The target is an SRPBCC family protein from Chitinolyticbacter.

Target sequence: MTTEAQQSDRIERSIVINASRDKVWRSLTHAETFGTWFGAELAGQVFEPGRRVRGRIAICGFEHVFFDVVVDRIEPQQRFSFHWHPYPVDPKVDYTLEQPTRVEFTLADAPDSATLLKVVESGFDGVPPHRRFEAFRMNNQGWQAQLLNISNYAQQQ

Starting nanobody, numbered sequentially: QVQLQESGGGLVQAGGSLRLSCAASGTGSGDGFMGWYRQAPGKEREFVATISRLGITYYADSVKGRFTISRDNAKNTVYLQMNSLKPEDTAVYYCAVFYFALGTVSYWGQGTQVTVSS

Structure prediction before any mutation:
């Protein structure tokens, strides 16, 4: 009830990463590095405000699906955000015609020189009703798994 | 954390059949794609088949027409029916869970051996 209502338009996940704010920031904002832990082919790409960044998803069997974002904000070591379309699995659909969701990463200090990383994806009210529920379910679990991936990556760099 | 338990592997003659099962547990295990990968000795792990929560299936070309993936959401279990087995199907078969568009395979099972004798 109240939990579903609070999460109907947005997903929020966080993790404490045993790595410096600088290491976490570089893992987020260097496009090829982002693609390594995220699972997208982003070599040669650059994240800049307003730029579209596109790369094939690395999961075998889904090479027709792309990580495809428009970068929103880059505030050094504080905030990185972009817009995209969640769960874009149908190759016959032009998802750029839909309202995007917004993904925002924020960093804060945590004890012992660790970093608190939070991700918020919002705007699910704008996703077409016939696919909204599955897009939300997929990304809700996906962000939890991805925060573990970036944590493992950043701690080893 | 998602945990995956495979079963159903074994030794079978060429042309025979086996059915693999993988029971998933843990928060969110039912929300993602479930699938099967395999790894033969000395080779890289390769894709076999996946199925979405809604029953949409994808197959590697090498198994298409011979293998069928299915899913029981109530039991949170994925199955792989393997027919017309060939010696080249010999491998460890791994159950996998992943959340599409947000990365690579998120959770792996321990694997179950399938051996196809000529």
């Amino acid at each position: 009830m109240t939990t579903e209502a609070q999460q109907s338009d947005r997903i929020e996940r966080s993790i404490v990463i045993n790595a410096s704010r600088d290491k976490v920031w570089r893992s987020l904002t260097h496009a090829e590095t982002f693609g390594t832990w995220f699972g997208a082919e982003l070599a040669g790409q650059v994240f800049e405000p307003g730029r579209r960044v596109r790369g094939r998803i690395a999961i075998c069997g889904f090479e027709h699906v792309f990580f495809d974002v428009v970068v929103d904000r880059i505030e050094p070591q504080q905030r990185f955000s972009f817009h995209w379309h969640p769960y874009p699995v149908d190759p016959k659909v032009d998802y750029t015609l839909e309202q995007p969701t917004r993904v925002e990463f924020t960093l804060a200090d945590a004890p012992d020189s660790a970093t608190l990383l939070k991700v918020v994806e919002s705007g699910f009210d704008g996703v077409p009703p016939h696919r909204r529920f599955e897009a939300f379910r997929m990304n809700n679990q996906g962000w939890q798994a991805q925060l573990l991936n970036i944590s493992n990556y950043a701690q080893q760099q | 954390q998602v945990q995956l338990q495979e079963s159903g592997g074994g030794l079978v003659q060429a042309g025979g059949s086996l059915r693999l099962s993988c029971a998933a547990s843990g928060t969110g295990s039912g929300d993602g794609f479930m699938g099967w990968y395999r790894q033969a000795p000395g080779k890289e792990r390769e894709f076999v088949a996946t199925i979405s929560r809604l029953g949409i299936t994808y197959y590697a070309d090498s198994v298409k027409g011979r293998f069928t993936i299915s899913r029981d959401n109530a039991k949170n279990t994925v199955y792989l029916q393997m027919n017309s087995l060939k010696p080249e199907d010999t491998a460890v078969y791994y159950c996998a869970v992943f959340y599409f568009a947000l990365g690579t395979v998120s959770y792996w099972g321990q694997g179950t051996q399938v051996t196809v004798s000529s």

All structures and outcomes are computed, so each verdict reflects a modelled interface rather than a measurement.

Trial 1 mutates the starting nanobody, the initial reference, from R to D at position 53 (CDR2) and F to L at position 100 (CDR3). Predicted binding is essentially unchanged, and the reference stays. R53 pairs with target E134 but sits near the like-charged R137; D53 reverses this, plausibly trading one compromise for another. L100 keeps target F62 and V89 but loses V65, Y87 and M138.

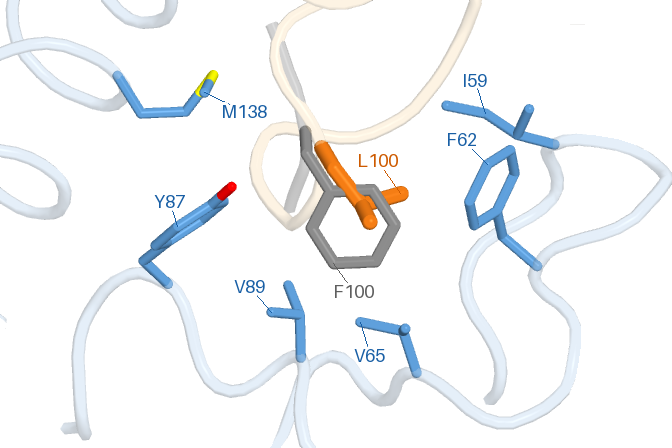
F to L at position 100 (old side chain gray, new orange), with target residues in blue, including F62, Y87, V89 and M138. Each close-up shows one of several predicted models, with close polar atoms joined by dashes; the text counts only contacts that most of the models share.

Trial 2 changes Y to F at position 58 (CDR2). Predicted affinity holds about level, so the mutation is not kept. The ring still lies against target F62 and adds H64, suggesting that the hydroxyl is dispensable.

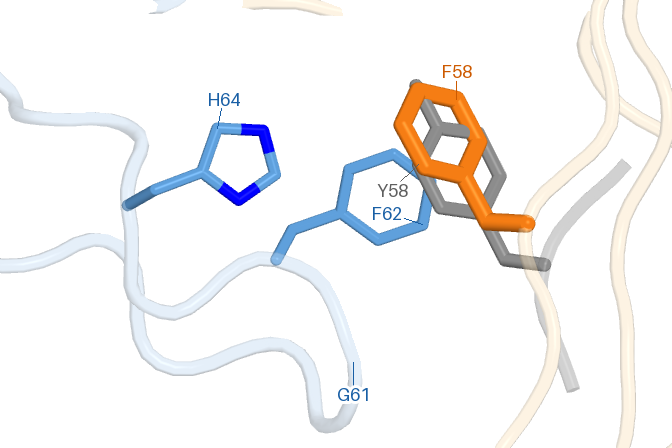
Y to F at position 58, with target G61, F62 and H64.

Trial 3 changes L to A at position 102 (CDR3). Predicted binding is greatly improved, and this becomes the reference. L102 occupies a largely aromatic site formed by target F38, W84, N139, G142 and W143. A102 touches only Q146, while binder A101 moves against N139, G142 and W143. The smaller side chain probably lets the loop settle more favorably.

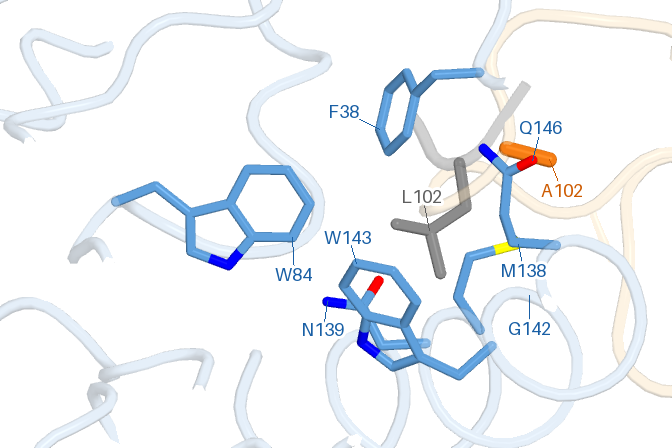
L to A at position 102, with target F38, W84, W143 and Q146.

Trial 4 combines F to S at position 33 (CDR1) with F to Y at position 98 (CDR3). Predicted affinity decreases sharply, and both are discarded. F33 covers target F62, Y87 and M138, whereas serine only grazes the last two. Y98 retains the phenylalanine's contacts with target I59 and F62. Lost nonpolar coverage at 33 is the likelier cause, though neither mutation is tested alone.

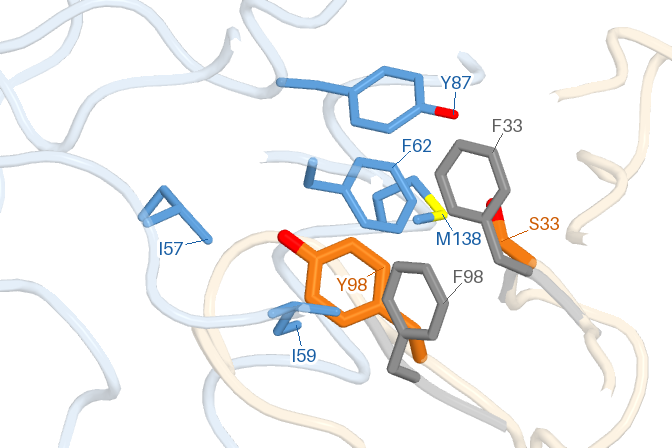
F to S at position 33 and F to Y at 98, with target I59, F62, Y87 and M138.

Trial 5 introduces A to L at position 101 and G to A at position 103, both in CDR3. The predicted effect is strongly negative, and the reference stands. L101 adds contacts with target F38 and W84, but A103 lacks the glycine's backbone hydrogen bonds to target F38 and I59. Binder Y37 also loses its bond to the target C60 backbone. The added bulk may displace the loop.

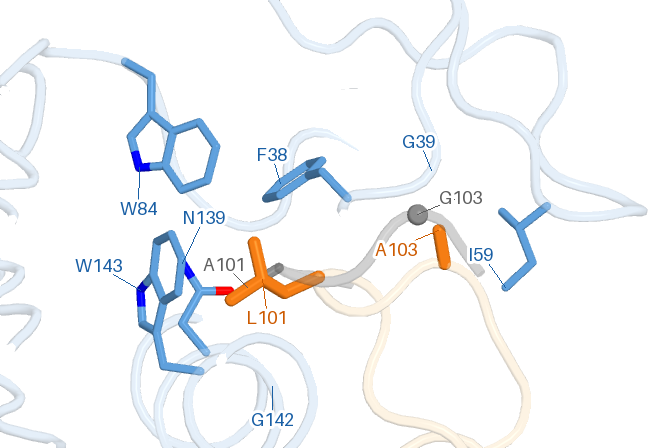
A to L at position 101 and G to A at 103, with target F38, I59 and W84.

Trial 6 pairs A to Y at position 102 with G to A at position 103. Predicted binding is greatly reduced, and neither is retained. Y102 reaches beyond target Q146 to F38, W84, G142 and W143, much as leucine does. The backbone bonds from binder 103 and the bond from binder Y37 vanish again, and filling the aromatic site apparently cannot compensate.

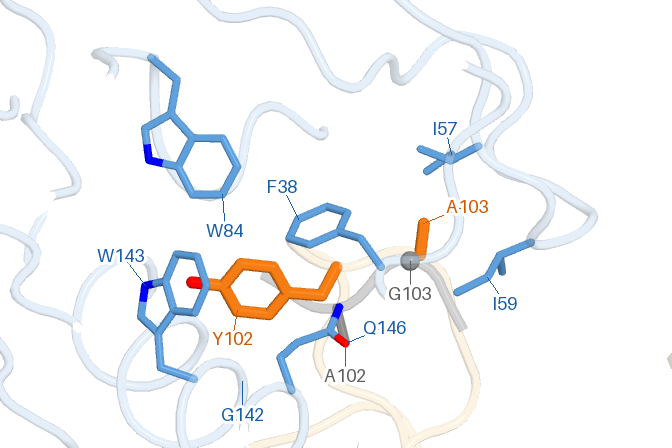
A to Y at position 102 and G to A at 103, with target F38, I59, W84 and W143.

Trial 7 makes two CDR2 mutations, L to E at position 54 and Y to F at position 58. Predicted affinity increases, giving a new reference. L54 simply rests against target E134; E54 adds a hydrogen bond to target Y87, despite the like charge nearby. F58 again adds target H64. Its neutrality in trial 2 points toward E54 as the contributor, although the background differs.

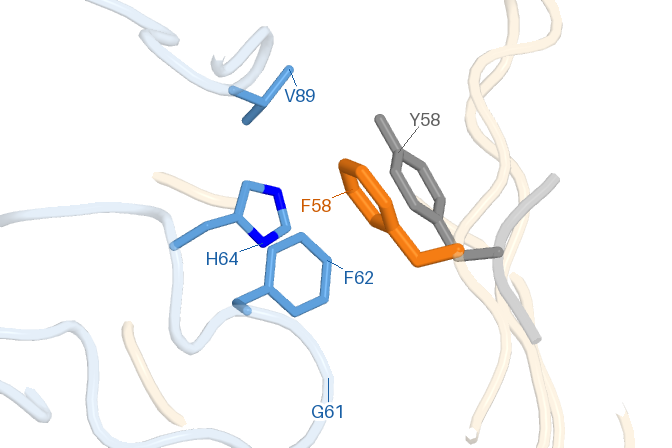
Y to F at position 58, with target F62, H64 and V89.

Trial 8 tests F to L at position 100 alone. Predicted binding is about the same, and the reference is retained. Leucine gives up target I57 and P88, gains F62, and keeps V65, Y87, V89 and M138. This mostly nonpolar patch seems not to require an aromatic partner.

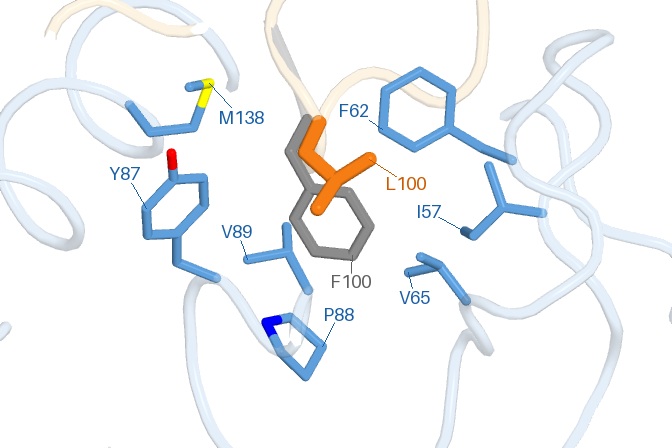
F to L at position 100, with target F62, V65, Y87, V89 and M138.

Trial 9 joins F to L at position 100 with A to N at position 101. The predicted effect is positive, and both enter the reference. L100 contacts target F62, Y87 and V89. In the preceding reference, A101 offers only a backbone bond to target Q146. N101 keeps it, contacts W84, N139 and G142, and hydrogen-bonds to the N139 backbone. Binder G103 gains a backbone bond to target A58. Since L100 alone is neutral, the asparagine probably supplies the gain.

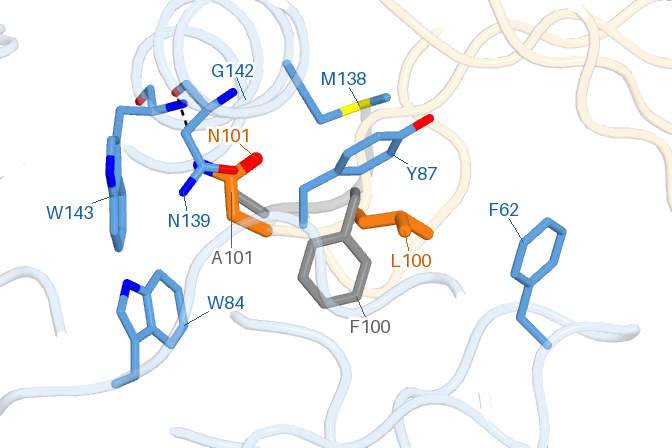
F to L at position 100 and A to N at 101, with target F62, W84, Y87 and N139.

Trial 10 changes A to G at position 102 and G to A at position 103. Predicted affinity decreases, so both are dropped. G102 only brushes the target around Q146, where alanine sits firmly. A103 touches target F38 but forfeits the backbone bonds to F38, A58 and I59. Glycine may permit a conformation that alanine cannot readily adopt, though this mutation never occurs alone.

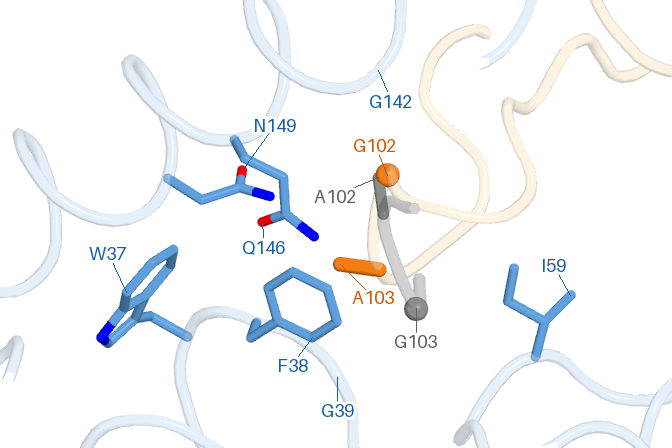
A to G at position 102 and G to A at 103, with target F38, I59 and Q146.

Trial 11 combines I to L at position 56 (CDR2) with N to Y at position 101. Predicted binding is reduced, and the reference stays. Either residue at 56 meets target V89. Y101 abandons the target N139 backbone for that of F66 and reaches F38, I57 and P88, while binder D31 loses its salt bridge to target R137. The larger ring may shift the binder's seating.

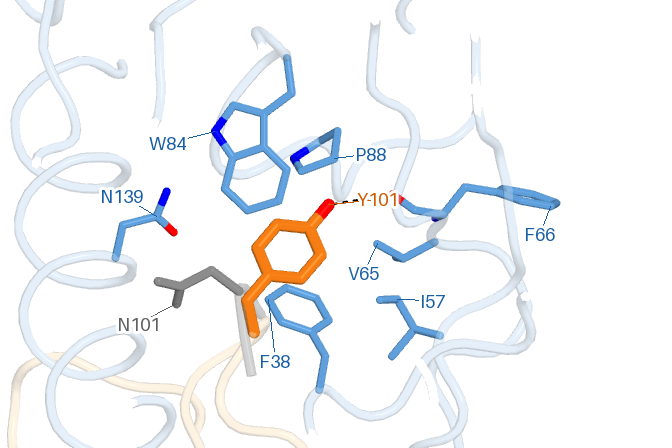
N to Y at position 101, with target F38, F66, W84 and N139.

Trial 12 introduces E to N at position 54 and Y to R at position 99 (CDR3). Predicted affinity falls steeply, and neither is adopted. In the reference, E54 bonds to target Y87, and Y99 lies along the target helix at M138, Q141 and G142. The mutant cannot be placed reliably on the target, so its contacts offer no explanation.

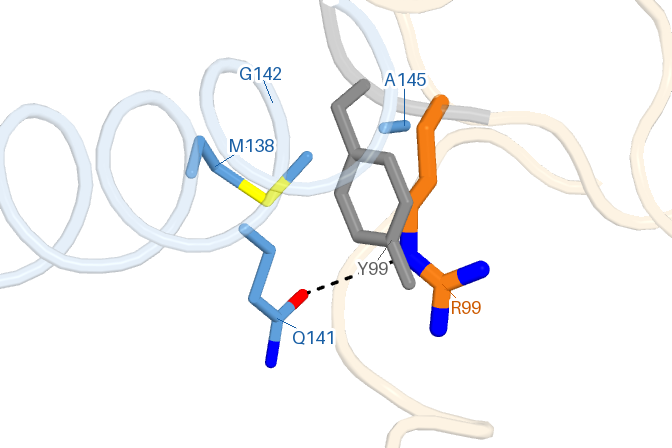
Y to R at position 99, with target M138, Q141, G142 and A145.

Trial 13 changes D to M at position 31 (CDR1) and S to N at position 106 (CDR3). The predicted effect is strongly negative, leaving the reference in place. D31 forms a salt bridge with target R137 and a hydrogen bond with Q141; methionine makes no consistent contact. N106 merely firms up a marginal contact with target A145, so the lost polar anchor probably dominates.

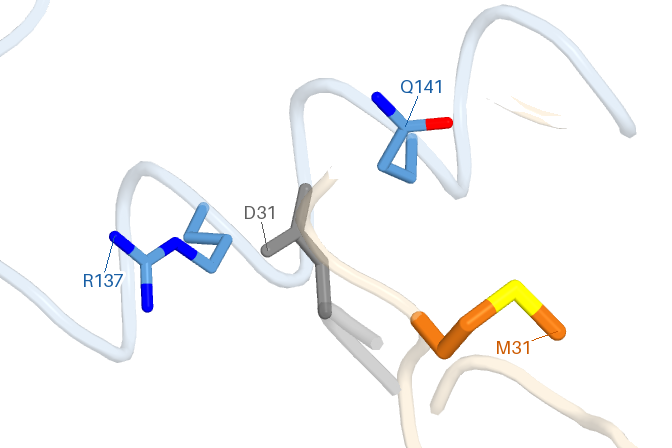
D to M at position 31, with target R137 and Q141.

Trial 14 changes N to G at position 101. Predicted binding is greatly reduced, and asparagine stays. Glycine keeps the backbone bond to target Q146 but loses W84, N139 and G142, and binder G103 no longer bonds to target A58. The asparagine side chain seems both to engage the helix and to steady the loop.

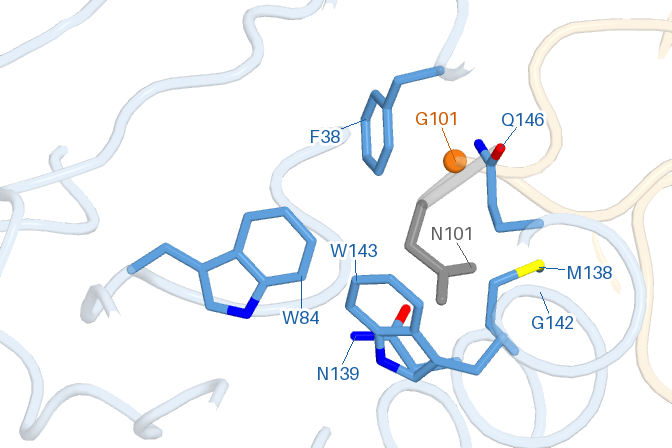
N to G at position 101, with target W84, N139, G142 and Q146.

Trial 15 pairs I to F at position 56 with Y to I at position 99. Predicted affinity decreases greatly, and both are set aside. F56 only skims target V89, which isoleucine contacts well. I99 keeps target Q141 but loses M138 and G142, perhaps because a branched side chain covers the helix less well than a flat ring. Binder F58 and L100 also lose target V89.

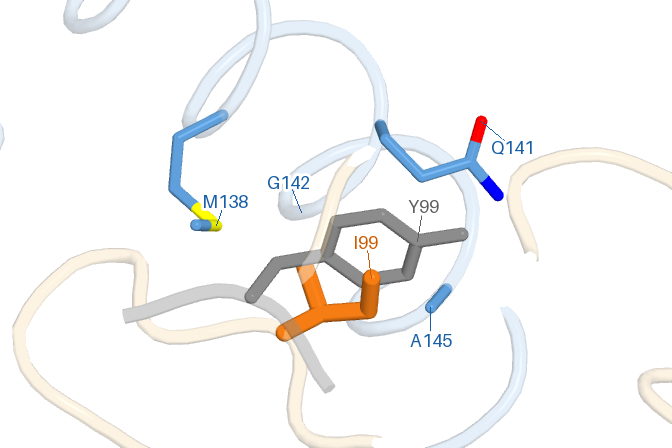
Y to I at position 99, with target M138, Q141 and G142.

Trial 16 changes L to N at position 100. Predicted binding is reduced, so leucine remains. Asparagine keeps target Y87 and V89 but loses F62, and binder G103 loses its bonds to target A58 and I59. A polar amide probably suits this patch less well than leucine or phenylalanine.

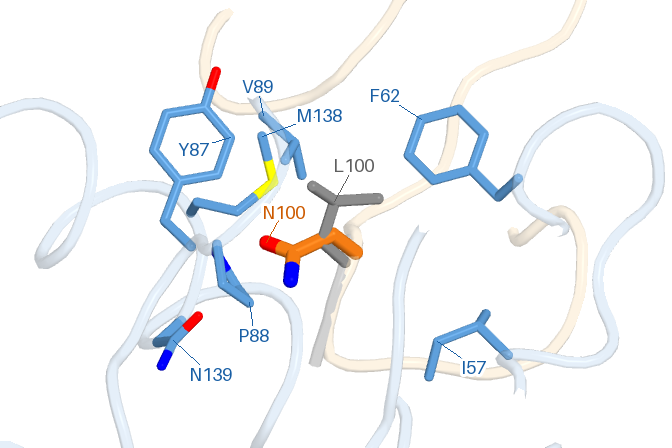
L to N at position 100, with target F62, Y87 and V89.

Trial 17 combines N to A at position 101 with A to V at position 102. The predicted effect is negative, and the reference is kept. A101 still touches target W84 but loses G142 and the bond to N139. V102 adds target G142 alongside Q146, apparently without offsetting that loss.

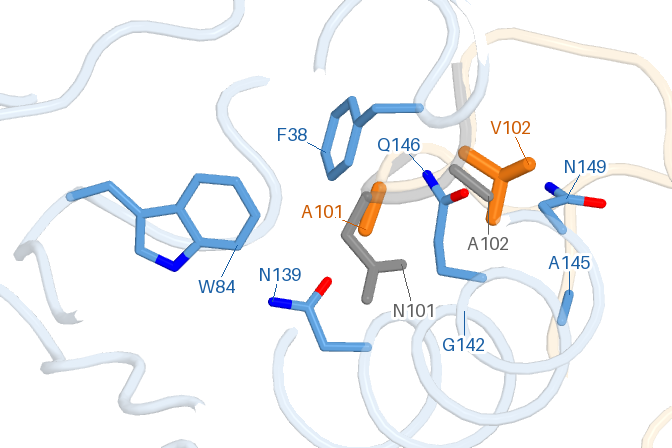
N to A at position 101 and A to V at 102, with target W84, N139, G142 and Q146.

The best design is that of trial 9, carrying L to E at position 54, Y to F at 58, F to L at 100, A to N at 101 and L to A at 102. Its modelled interface is confident, and predicted binding is greatly improved over the start.

Final sequence: QVQLQESGGGLVQAGGSLRLSCAASGTGSGDGFMGWYRQAPGKEREFVATISREGITFYADSVKGRFTISRDNAKNTVYLQMNSLKPEDTAVYYCAVFYLNAGTVSYWGQGTQVTVSS

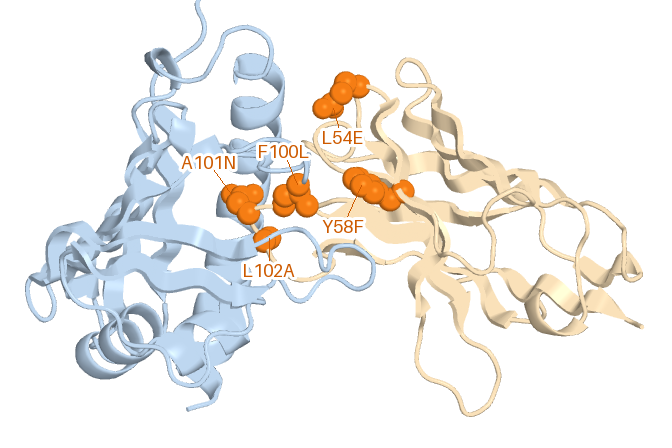
The final complex, with the target pale blue, the binder pale orange and side chains that differ from the start as orange spheres.

Against this target, the predictions favor a compact CDR3 tip: leucine or phenylalanine at binder position 100 against target Y87 and V89, asparagine at 101 bonding to the target N139 backbone, and alanine rather than leucine at 102. Glycine at 101 or asparagine at 100 weakens predicted binding.

Other preferences rest on paired mutations or on contacts. Binder G103 supplies backbone bonds to target F38, A58 and I59. Aromatic side chains at binder 33, 58 and 98 surround target F62, and binder Y99 covers the helix. Binder D31 pairs with target R137 and Q141, and binder E54 with target Y87. The predictions argue against removing these anchors, adding a side chain at 103, or pushing bulky residues from 101 or 102 into the aromatic site around target F38 and W84.